# Side-chain changes in a nanobody directed at a RelE/StbE family toxin

The surface covered by this binder is a patch of β-strands and their flanking loops, where hydrophobic side chains lie among charged ones. It belongs to a RelE/StbE family mRNA interferase, the toxin of a type II toxin-antitoxin system from unclassified Elusimicrobiota. The binder is a 113-residue nanobody, and residues are numbered sequentially along each chain.

Target sequence: MRRIEKTSVFTKDLEHLSENIQKEAWEVVSILRDNIFDKQLEIKKLEGYKKIWRVTIKKDYRLIYTFDKECIYLLRIKHRKDIYRTQIS

Starting nanobody: DVQLQASGGGSVQAGGSLRLSCVASQNIDDFTKLGWYRQVPGSQRERVALIIEHYTILAGSVEGRFTISRDNAKNSIYLQMNNLKPEDSAVYYCRAQDDNGYWGQGTQVTVSS

Here is the predicted structure of the unmutated complex.
Amino acid sequence: MRRIEKTSVFTKDLEHLSENIQKEAWEVVSILRDNIFDKQLEIKKLEGYKKIWRVTIKKDYRLIYTFDKECIYLLRIKHRKDIYRTQIS
Amino acid sequence: DVQLQASGGGSVQAGGSLRLSCVASQNIDDFTKLGWYRQVPGSQRERVALIIEHYTILAGSVEGRFTISRDNAKNSIYLQMNNLKPEDSAVYYCRAQDDNGYWGQGTQVTVSS
């Protein structure tokens, strides 16, 4: 199972979200640890980036991440409208 | 075939600062992950800092004291180390990673009390 690493920005993103969204985000992360390409998750690769992925959280949120053999790196969690305004920044 | 040249190590008293530099032989935009690791004799290398695009991840023991950055124009990554402690003494290695990982040669950091 891969370890989880978080950016400080991801931690701040998450803390500003409702408890319900935070809980769902961690449930999705748990699923990713079991199967990085779980078919029940809505997963897409971000266009224009090398190996940066997004997964849907409760319809309107997107968790942005990358991974290798050892870790999943949680980069951001944002509302879907905000993703296209920032270069995952 | 990818070469990383690390520098900036040295000796410093506790509370001091050092800045490590690592210059890559090719465009650092080619790599998904760039980072700094450290190792004391007899231990495994531990990750100190990682930068993915412009996002950073710091080891808990250095958070608030160290900063990783990149300068794409100079093909360089940096580790700014502030408020150094004796337990920060180690050989520091830079790494550039896509599917494969490449290591720089180490630079020694020694912090005396």
């Amino acid at each position: 199972m891969r370890r989880i690493e978080k950016t400080s920005v991801f931690t701040k993103d998450l803390e500003h979200l409702s408890e319900n969204i935070q809980k769902e985000a961690w449930e999705v992360v748990s699923i990713l640890r079991d199967n990085i390409f779980d078919k029940q998750l809505e997963i897409k690769k971000l266009e224009g980036y090398k190996k940066i992925w997004r997964v849907t959280i409760k319809k309107d949120y997107r968790l942005i991440y990358t991974f290798d053999k050892e870790c999943i790196y949680l980069l951001r969690i944002k509302h879907r409208k905000d993703i296209y305004r920032t270069q995952i920044s | 075939d990818v070469q990383l040249q690390a520098s900036g190590g040295g000796s410093v008293q506790a509370g001091g600062s050092l800045r490590l530099s690592c210059v890559a032989s090719q465009n650092i935009d080619d790599f998904t992950k760039l980072g700094w690791y450290r190792q004391v004799p007899g231990s495994q290398r531990e990750r100190v800092a990682l930068i993915i695009e412009h996002y950073t991840i710091l080891a808990g023991s250095v958070e608030g004291r160290f900063t990783i950055s990149r300068d794409n124009a100079k093909n360089s990554i940096y580790l700014q180390m502030n408020n150094l402690k004796p337990e920060d003494s180690a050989v520091y290695y830079c790494r550039a990673q896509d599917d494969n990982g490449y290591w720089g040669q180490g630079t020694q950091v020694t912090v005396s009390s």

All structures and effects on binding are computed, so they are plausible estimates and not measurements.

In the starting model, the binder's CDR2 lies across target Thr66, Tyr73 and Leu75, while CDR1, CDR3 and the framework form salt bridges to target Lys50, Lys51 and Glu5, respectively. Each variant is made from, and compared with, the best design so far, called the current lead.

## Asp30 to Tyr and Ile52 to Tyr

Within the binder, changing both Asp30 and Ile52 to Tyr greatly decreases predicted affinity. Asp30 originally forms a salt bridge and a backbone hydrogen bond with target Lys50, and Ile52 rests against target Thr66, Tyr73 and Leu75. The variant cannot be placed reliably. Lost charge pairing or crowding could be responsible, but the two changes cannot be separated.

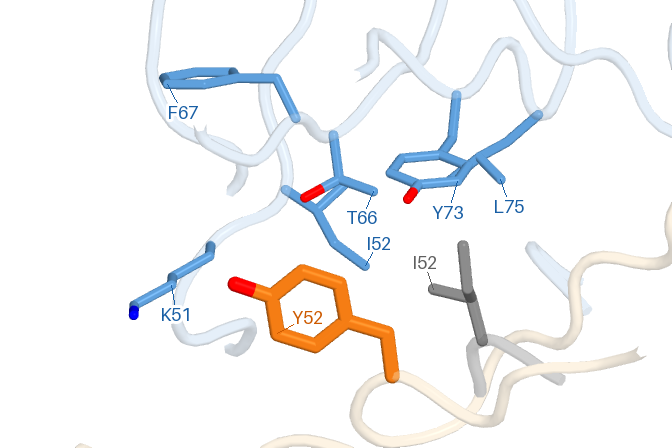
Binder Ile52 to Tyr, with the old side chain gray, the new one orange and target residues, including Thr66, Tyr73 and Leu75, blue. Here and below, any dashes link polar atoms that lie close in one sampled model; the discussion ignores those that don't recur across predictions.

## Glu53 to Lys

With Glu53 changed to Lys, the binder is expected to bind far less tightly. The CDR2 glutamate lies against target Tyr49, whereas the lysine variant has no dependable binding mode. A positive charge may be unwelcome near the target loop carrying Lys50 and Lys51.

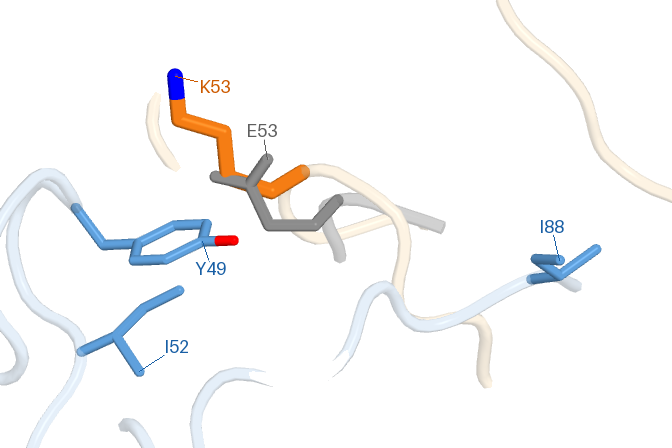
Binder Glu53 to Lys, with target Tyr49, Ile52 and Ile88.

## Glu53 to Met

Predicted affinity after changing binder Glu53 to Met stands about level with that of the current lead. Methionine keeps the contact with target Tyr49 and also reaches the target's Ile52. This added nonpolar contact brings no evident gain, and the change is not kept.

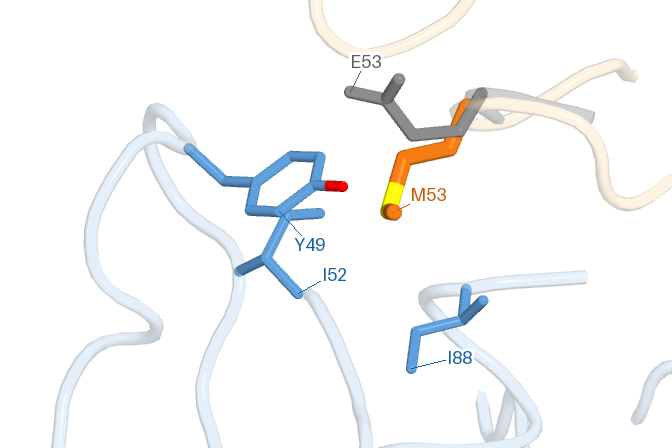
Binder Glu53 to Met, with target Tyr49, Ile52 and Ile88.

## Leu50 to Tyr

The Leu50 to Tyr change decreases the binder's modelled affinity. Both side chains meet target Tyr73 from CDR2. Tyrosine adds a hydrogen bond to target Glu5, and binder Lys33 gains one to target Tyr73, so the contacts do not explain the decline.

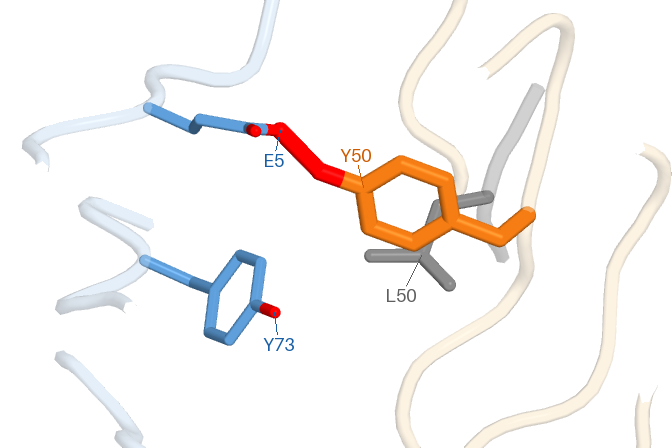
Binder Leu50 to Tyr, with target Glu5 and Tyr73.

## Ile52 to Ala

With Ile52 changed to Ala, the binder is expected to bind less tightly. Isoleucine spans Thr66, Tyr73 and Leu75 on the target's strands, and with alanine the binder's position becomes uncertain. A methyl group is probably too small to cover this largely nonpolar patch.

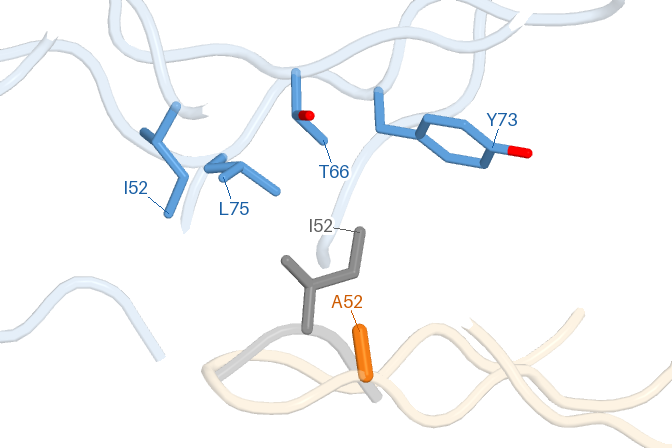
Binder Ile52 to Ala, with target Ile52, Thr66, Tyr73 and Leu75.

## Ile57 to Gln

Computed affinity after changing binder Ile57 to Gln falls below that of the current lead. This CDR2 isoleucine touches target Thr7 and Tyr73, while the variant yields no trustworthy complex. A flexible polar amide may be a poor substitute for compact hydrocarbon here.

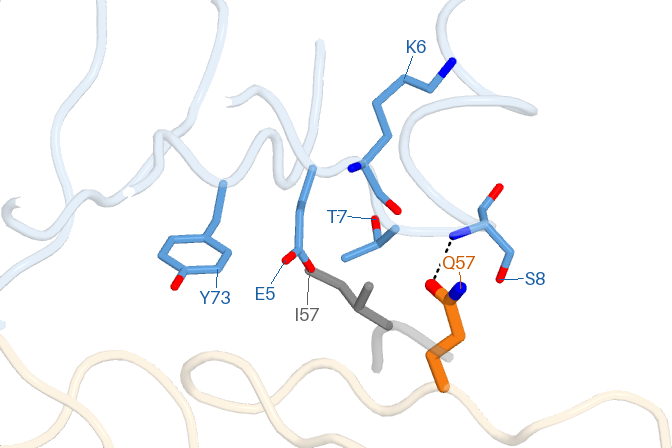
Binder Ile57 to Gln, with target Lys6, Thr7 and Tyr73.

## Tyr55 to Asp

Changing Tyr55 to Asp sharply lowers the binder's predicted affinity. The CDR2 tyrosine leans on target Leu75 and Arg76, and with aspartate no clear binding orientation emerges. Although a carboxylate could in principle pair with arginine, the broad ring surface appears to matter more.

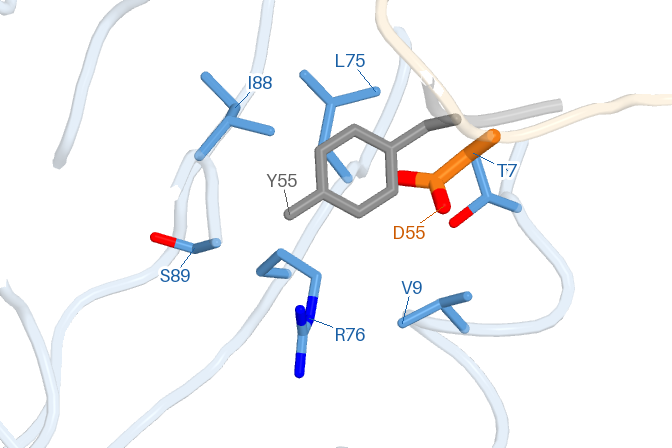
Binder Tyr55 to Asp, with target Thr7, Leu75 and Arg76.

## Tyr55 to Leu and Asp99 to Glu

With Tyr55 changed to Leu and Asp99 to Glu, the binder is expected to bind much less tightly. In the current lead, Tyr55 covers target Leu75 and Arg76, and Asp99 in CDR3 forms a salt bridge with target Lys51. The variant has no reliable placement despite retaining hydrophobicity and charge. Shape or reach may therefore matter at one or both sites.

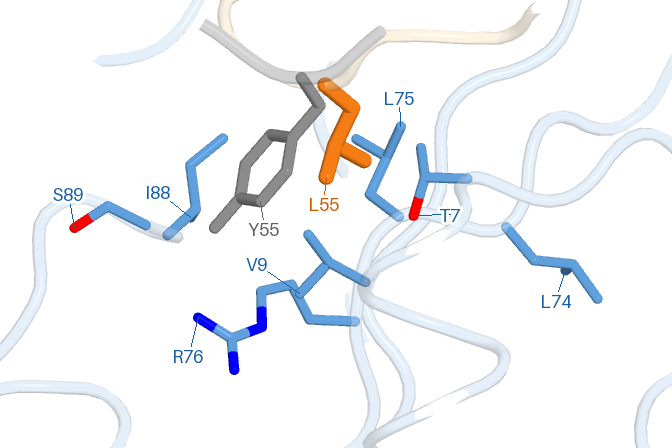
Binder Tyr55 to Leu, laid onto the earlier design's pose, with target Leu75 and Arg76.

## Asp99 to Ser

Modelled affinity after changing binder Asp99 to Ser stands below that of the current lead. Neutral serine cannot reproduce the salt bridge to target Lys51, which plausibly explains why the arrangement of the complex becomes doubtful.

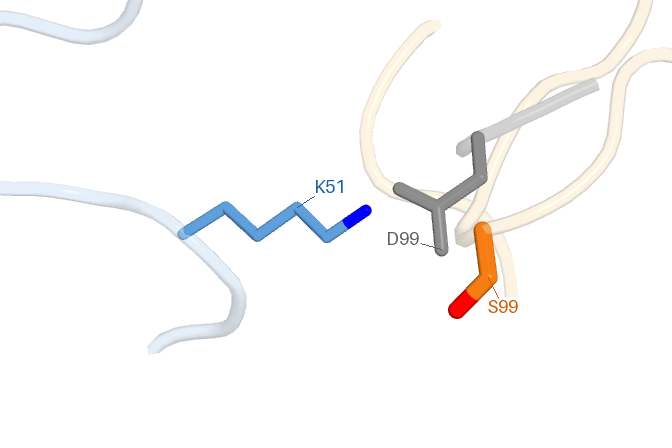
Binder Asp99 to Ser, with target Lys51.

## Glu53 to Leu

The Glu53 to Leu change increases the binder's predicted affinity. Where glutamate meets only target Tyr49, leucine also engages the target's Ile52. Methionine reaches the same residues without benefit, so the advantage may lie in leucine's branched, less flexible shape. This variant becomes the current lead.

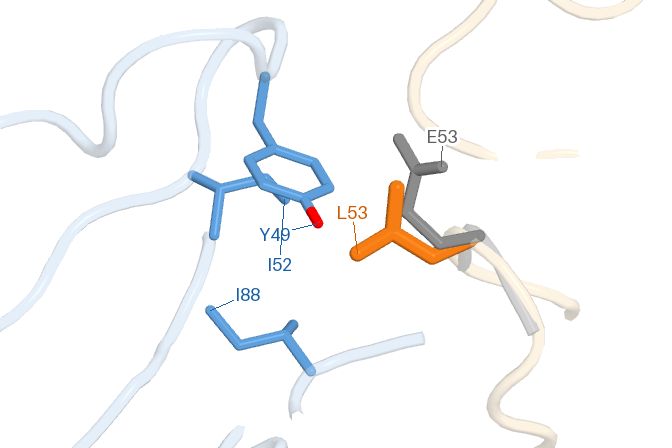
Binder Glu53 to Leu, with target Tyr49, Ile52 and Ile88.

## Asp30 to Arg

With Asp30 changed to Arg, the binder is expected to bind less tightly. The backbone hydrogen bond from this CDR1 position to target Lys50 gives way to a glancing contact, and binder His54 loses touch with target Ser89. Repulsion between arginine and lysine may shift the binder.

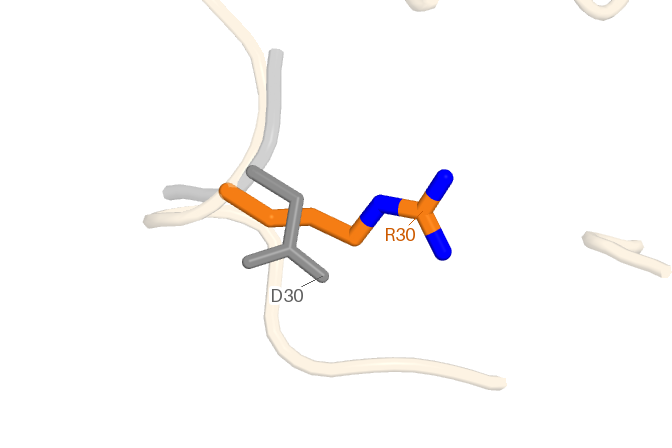
Binder Asp30 to Arg, with no target residue near enough to be drawn.

## Ile57 to Leu

Predicted affinity after changing binder Ile57 to Leu drops below that of the current lead. Leucine contacts target Glu5 instead of Thr7, and binder Asp30 loses its backbone hydrogen bond to target Lys50. Since the two side chains are isomers, the position of the branch seems important.

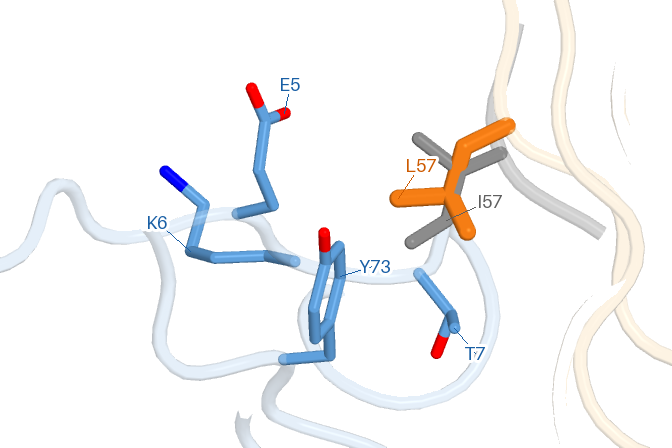
Binder Ile57 to Leu, with target Glu5, Lys6, Thr7 and Tyr73.

## Asp99 to Tyr

Changing Asp99 to Tyr greatly decreases the binder's computed affinity. The charge that pairs with target Lys51 is removed, and the binder has no well-defined position. Serine also lacks that charge but costs less, suggesting a further penalty for bulk.

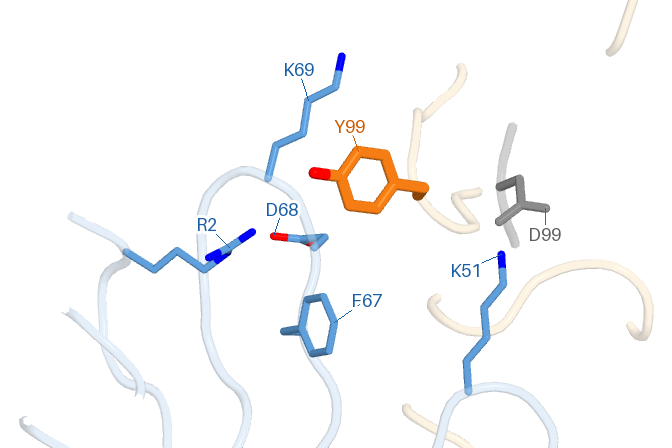
Binder Asp99 to Tyr, with target Lys51, Phe67 and Asp68.

## Ile57 to Thr

With Ile57 changed to Thr, the binder is expected to bind far less tightly. Isoleucine sits against target Thr7, whereas the variant's contacts cannot be assigned with confidence. Threonine keeps the β-branch but is smaller and polar, so branching alone appears insufficient.

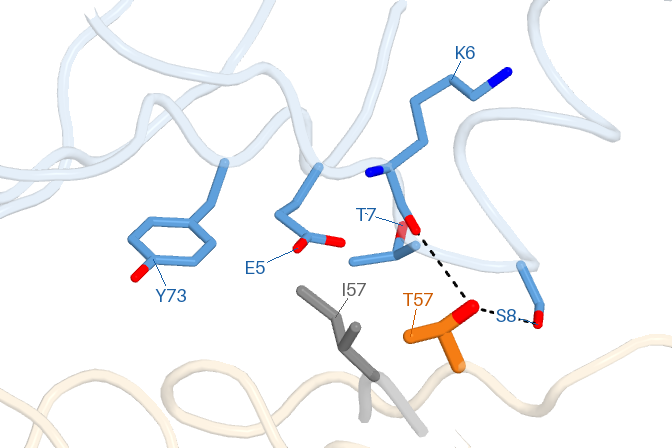
Binder Ile57 to Thr, with target Lys6, Thr7 and Tyr73.

## Leu53 to Phe

Modelled affinity after changing binder Leu53 to Phe stands below that of the current lead. Phenylalanine retains the contact with the target's Ile52 but not with its Tyr49, and binder Asp30 loses its backbone hydrogen bond to target Lys50. The rigid ring probably fits this site less well.

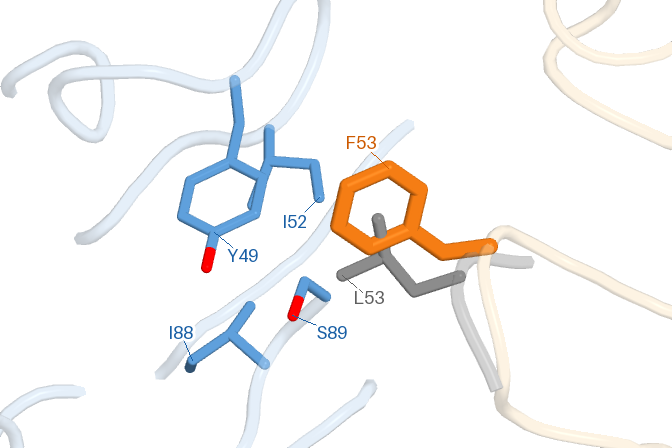
Binder Leu53 to Phe, with target Tyr49, Ile52, Ile88 and Ser89.

## Thr32 to Tyr and Gln97 to Asn

Together, Thr32 to Tyr and Gln97 to Asn increase the binder's predicted affinity. In CDR1, threonine's hydrogen bond to the backbone of target Lys50 is exchanged for tyrosine packing against target Lys51 and Thr66. In CDR3, Gln97 only grazes target Asp68, and Asn97 has no persistent partner.

Binder Asp98 also gains a salt bridge to target Lys51, while binder Asp30 loses its backbone hydrogen bond and binder Lys33 its packing against target Asp68 and Tyr73. The new aromatic surface could contribute to the gain, but neither change is tested alone. Both are carried forward.

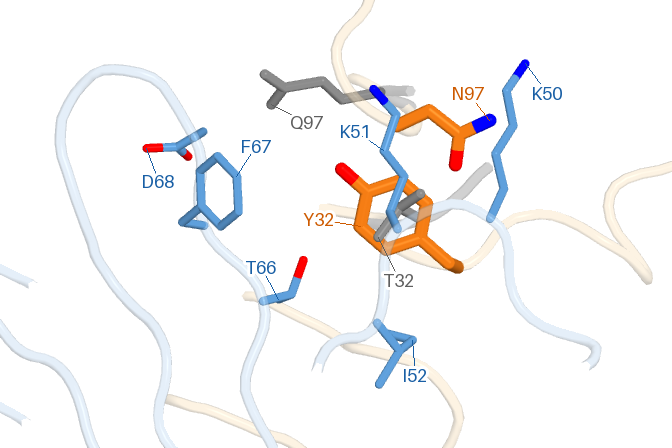
Binder Thr32 to Tyr and Gln97 to Asn, with target Lys50, Lys51, Thr66 and Asp68.

## Lys33 to Ile

With Lys33 changed to Ile, the binder is expected to bind far more tightly. This CDR1 position trades a salt bridge with target Asp68 for nonpolar contact with target Tyr73. Binder Tyr32 now also touches target Lys50 and hydrogen-bonds to the backbone of target Phe67, and binder Arg95 pairs with target Glu70. Binder Arg47 is no longer close to the like charge of target Arg3, although the bridge from binder Asp98 to target Lys51 is lost.

A compact hydrophobic residue beside the aromatic ring may let the surrounding interface settle more favorably. This variant becomes the current lead.

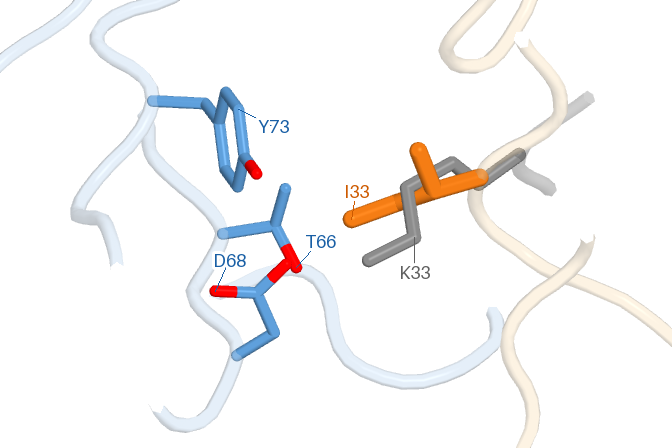
Binder Lys33 to Ile, with target Thr66, Asp68 and Tyr73.

## Asp98 to Tyr

Computed affinity after changing binder Asp98 to Tyr stands far below that of the current lead. The CDR3 aspartate only brushes target Lys51. Tyrosine lies against it more fully, but binder Tyr32 loses its hydrogen bond to the backbone of target Phe67. The ring may disturb Tyr32, and removing a negative charge near the lysine may add to the cost.

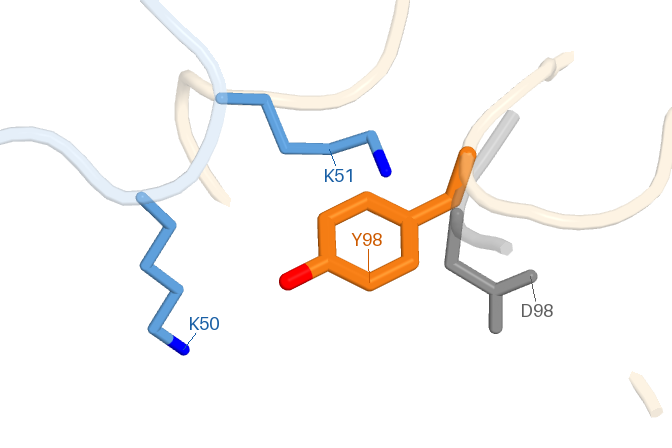
Binder Asp98 to Tyr, with target Lys50 and Lys51.

## Leu50 to Ile and Leu53 to Gln

Changing Leu50 to Ile and Leu53 to Gln decreases the binder's predicted affinity. Position 50 still meets target Tyr73. Leu53 by now contacts target Tyr49, Ile52, Ile88 and Ser89, of which glutamine keeps only Tyr49. Binder His54 also loses its packing against target Ile88 and its hydrogen bonds to the backbone of Ile88 and Ser89. The losses cluster around position 53, though a contribution from Ile50 cannot be excluded.

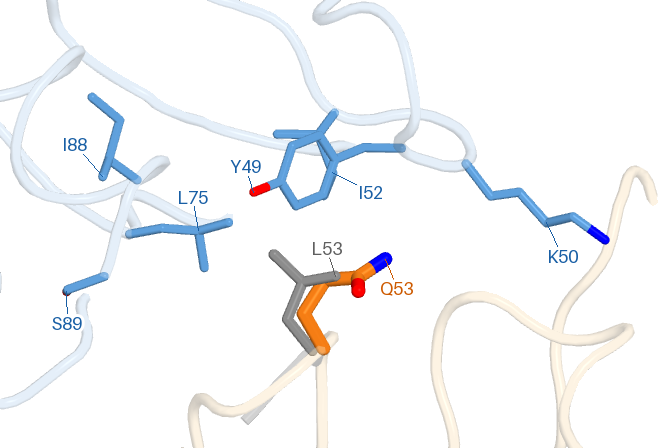
Binder Leu53 to Gln, with target Tyr49, Ile52, Ile88 and Ser89.

## The design with Tyr32, Ile33, Leu53 and Asn97

The best design overall carries Thr32 to Tyr, Lys33 to Ile, Glu53 to Leu and Gln97 to Asn. Its interface is modelled with confidence, and its predicted affinity is far above that of the starting nanobody.

Final sequence: DVQLQASGGGSVQAGGSLRLSCVASQNIDDFYILGWYRQVPGSQRERVALIILHYTILAGSVEGRFTISRDNAKNSIYLQMNNLKPEDSAVYYCRANDDNGYWGQGTQVTVSS

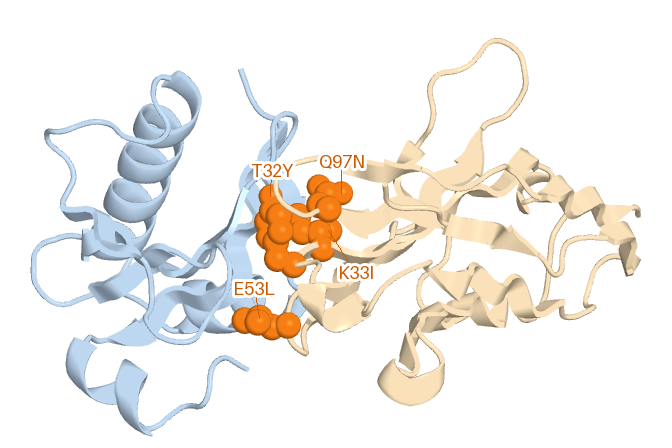
The final complex, with the target pale blue, the binder pale orange and side chains that differ from the start as orange spheres.

The predictions favor a closely fitted hydrophobic center. Binder Ile33, Leu50 and Ile52 gather around target Tyr73, the ring of binder Tyr55 covers target Thr7, Leu75 and Arg76, and binder Ile57, preferred to every replacement tried, meets target Lys6 and Thr7. Leucine is the best residue tested at binder position 53, next to His54, which hydrogen-bonds to the target's C-terminal backbone.

Around this center, the favored design sets Tyr32 against target Lys50, Lys51 and Thr66, with a hydrogen bond to the backbone of target Phe67. Complementary polar groups complete the rim: binder Arg47, Arg95 and Asp99 pair with target Glu5, Glu70 and Lys51, respectively, and binder Asn97 now hydrogen-bonds to target Asp68.

The predictions argue against shrinking the binder's CDR2 hydrophobic residues or making them polar, against aromatic rings at positions 50, 53, 98 and 99, and against positive charge at 30, 33 and 53. They favor keeping the aspartates that face the target's lysine-bearing loop and presenting branched aliphatic side chains to its strands.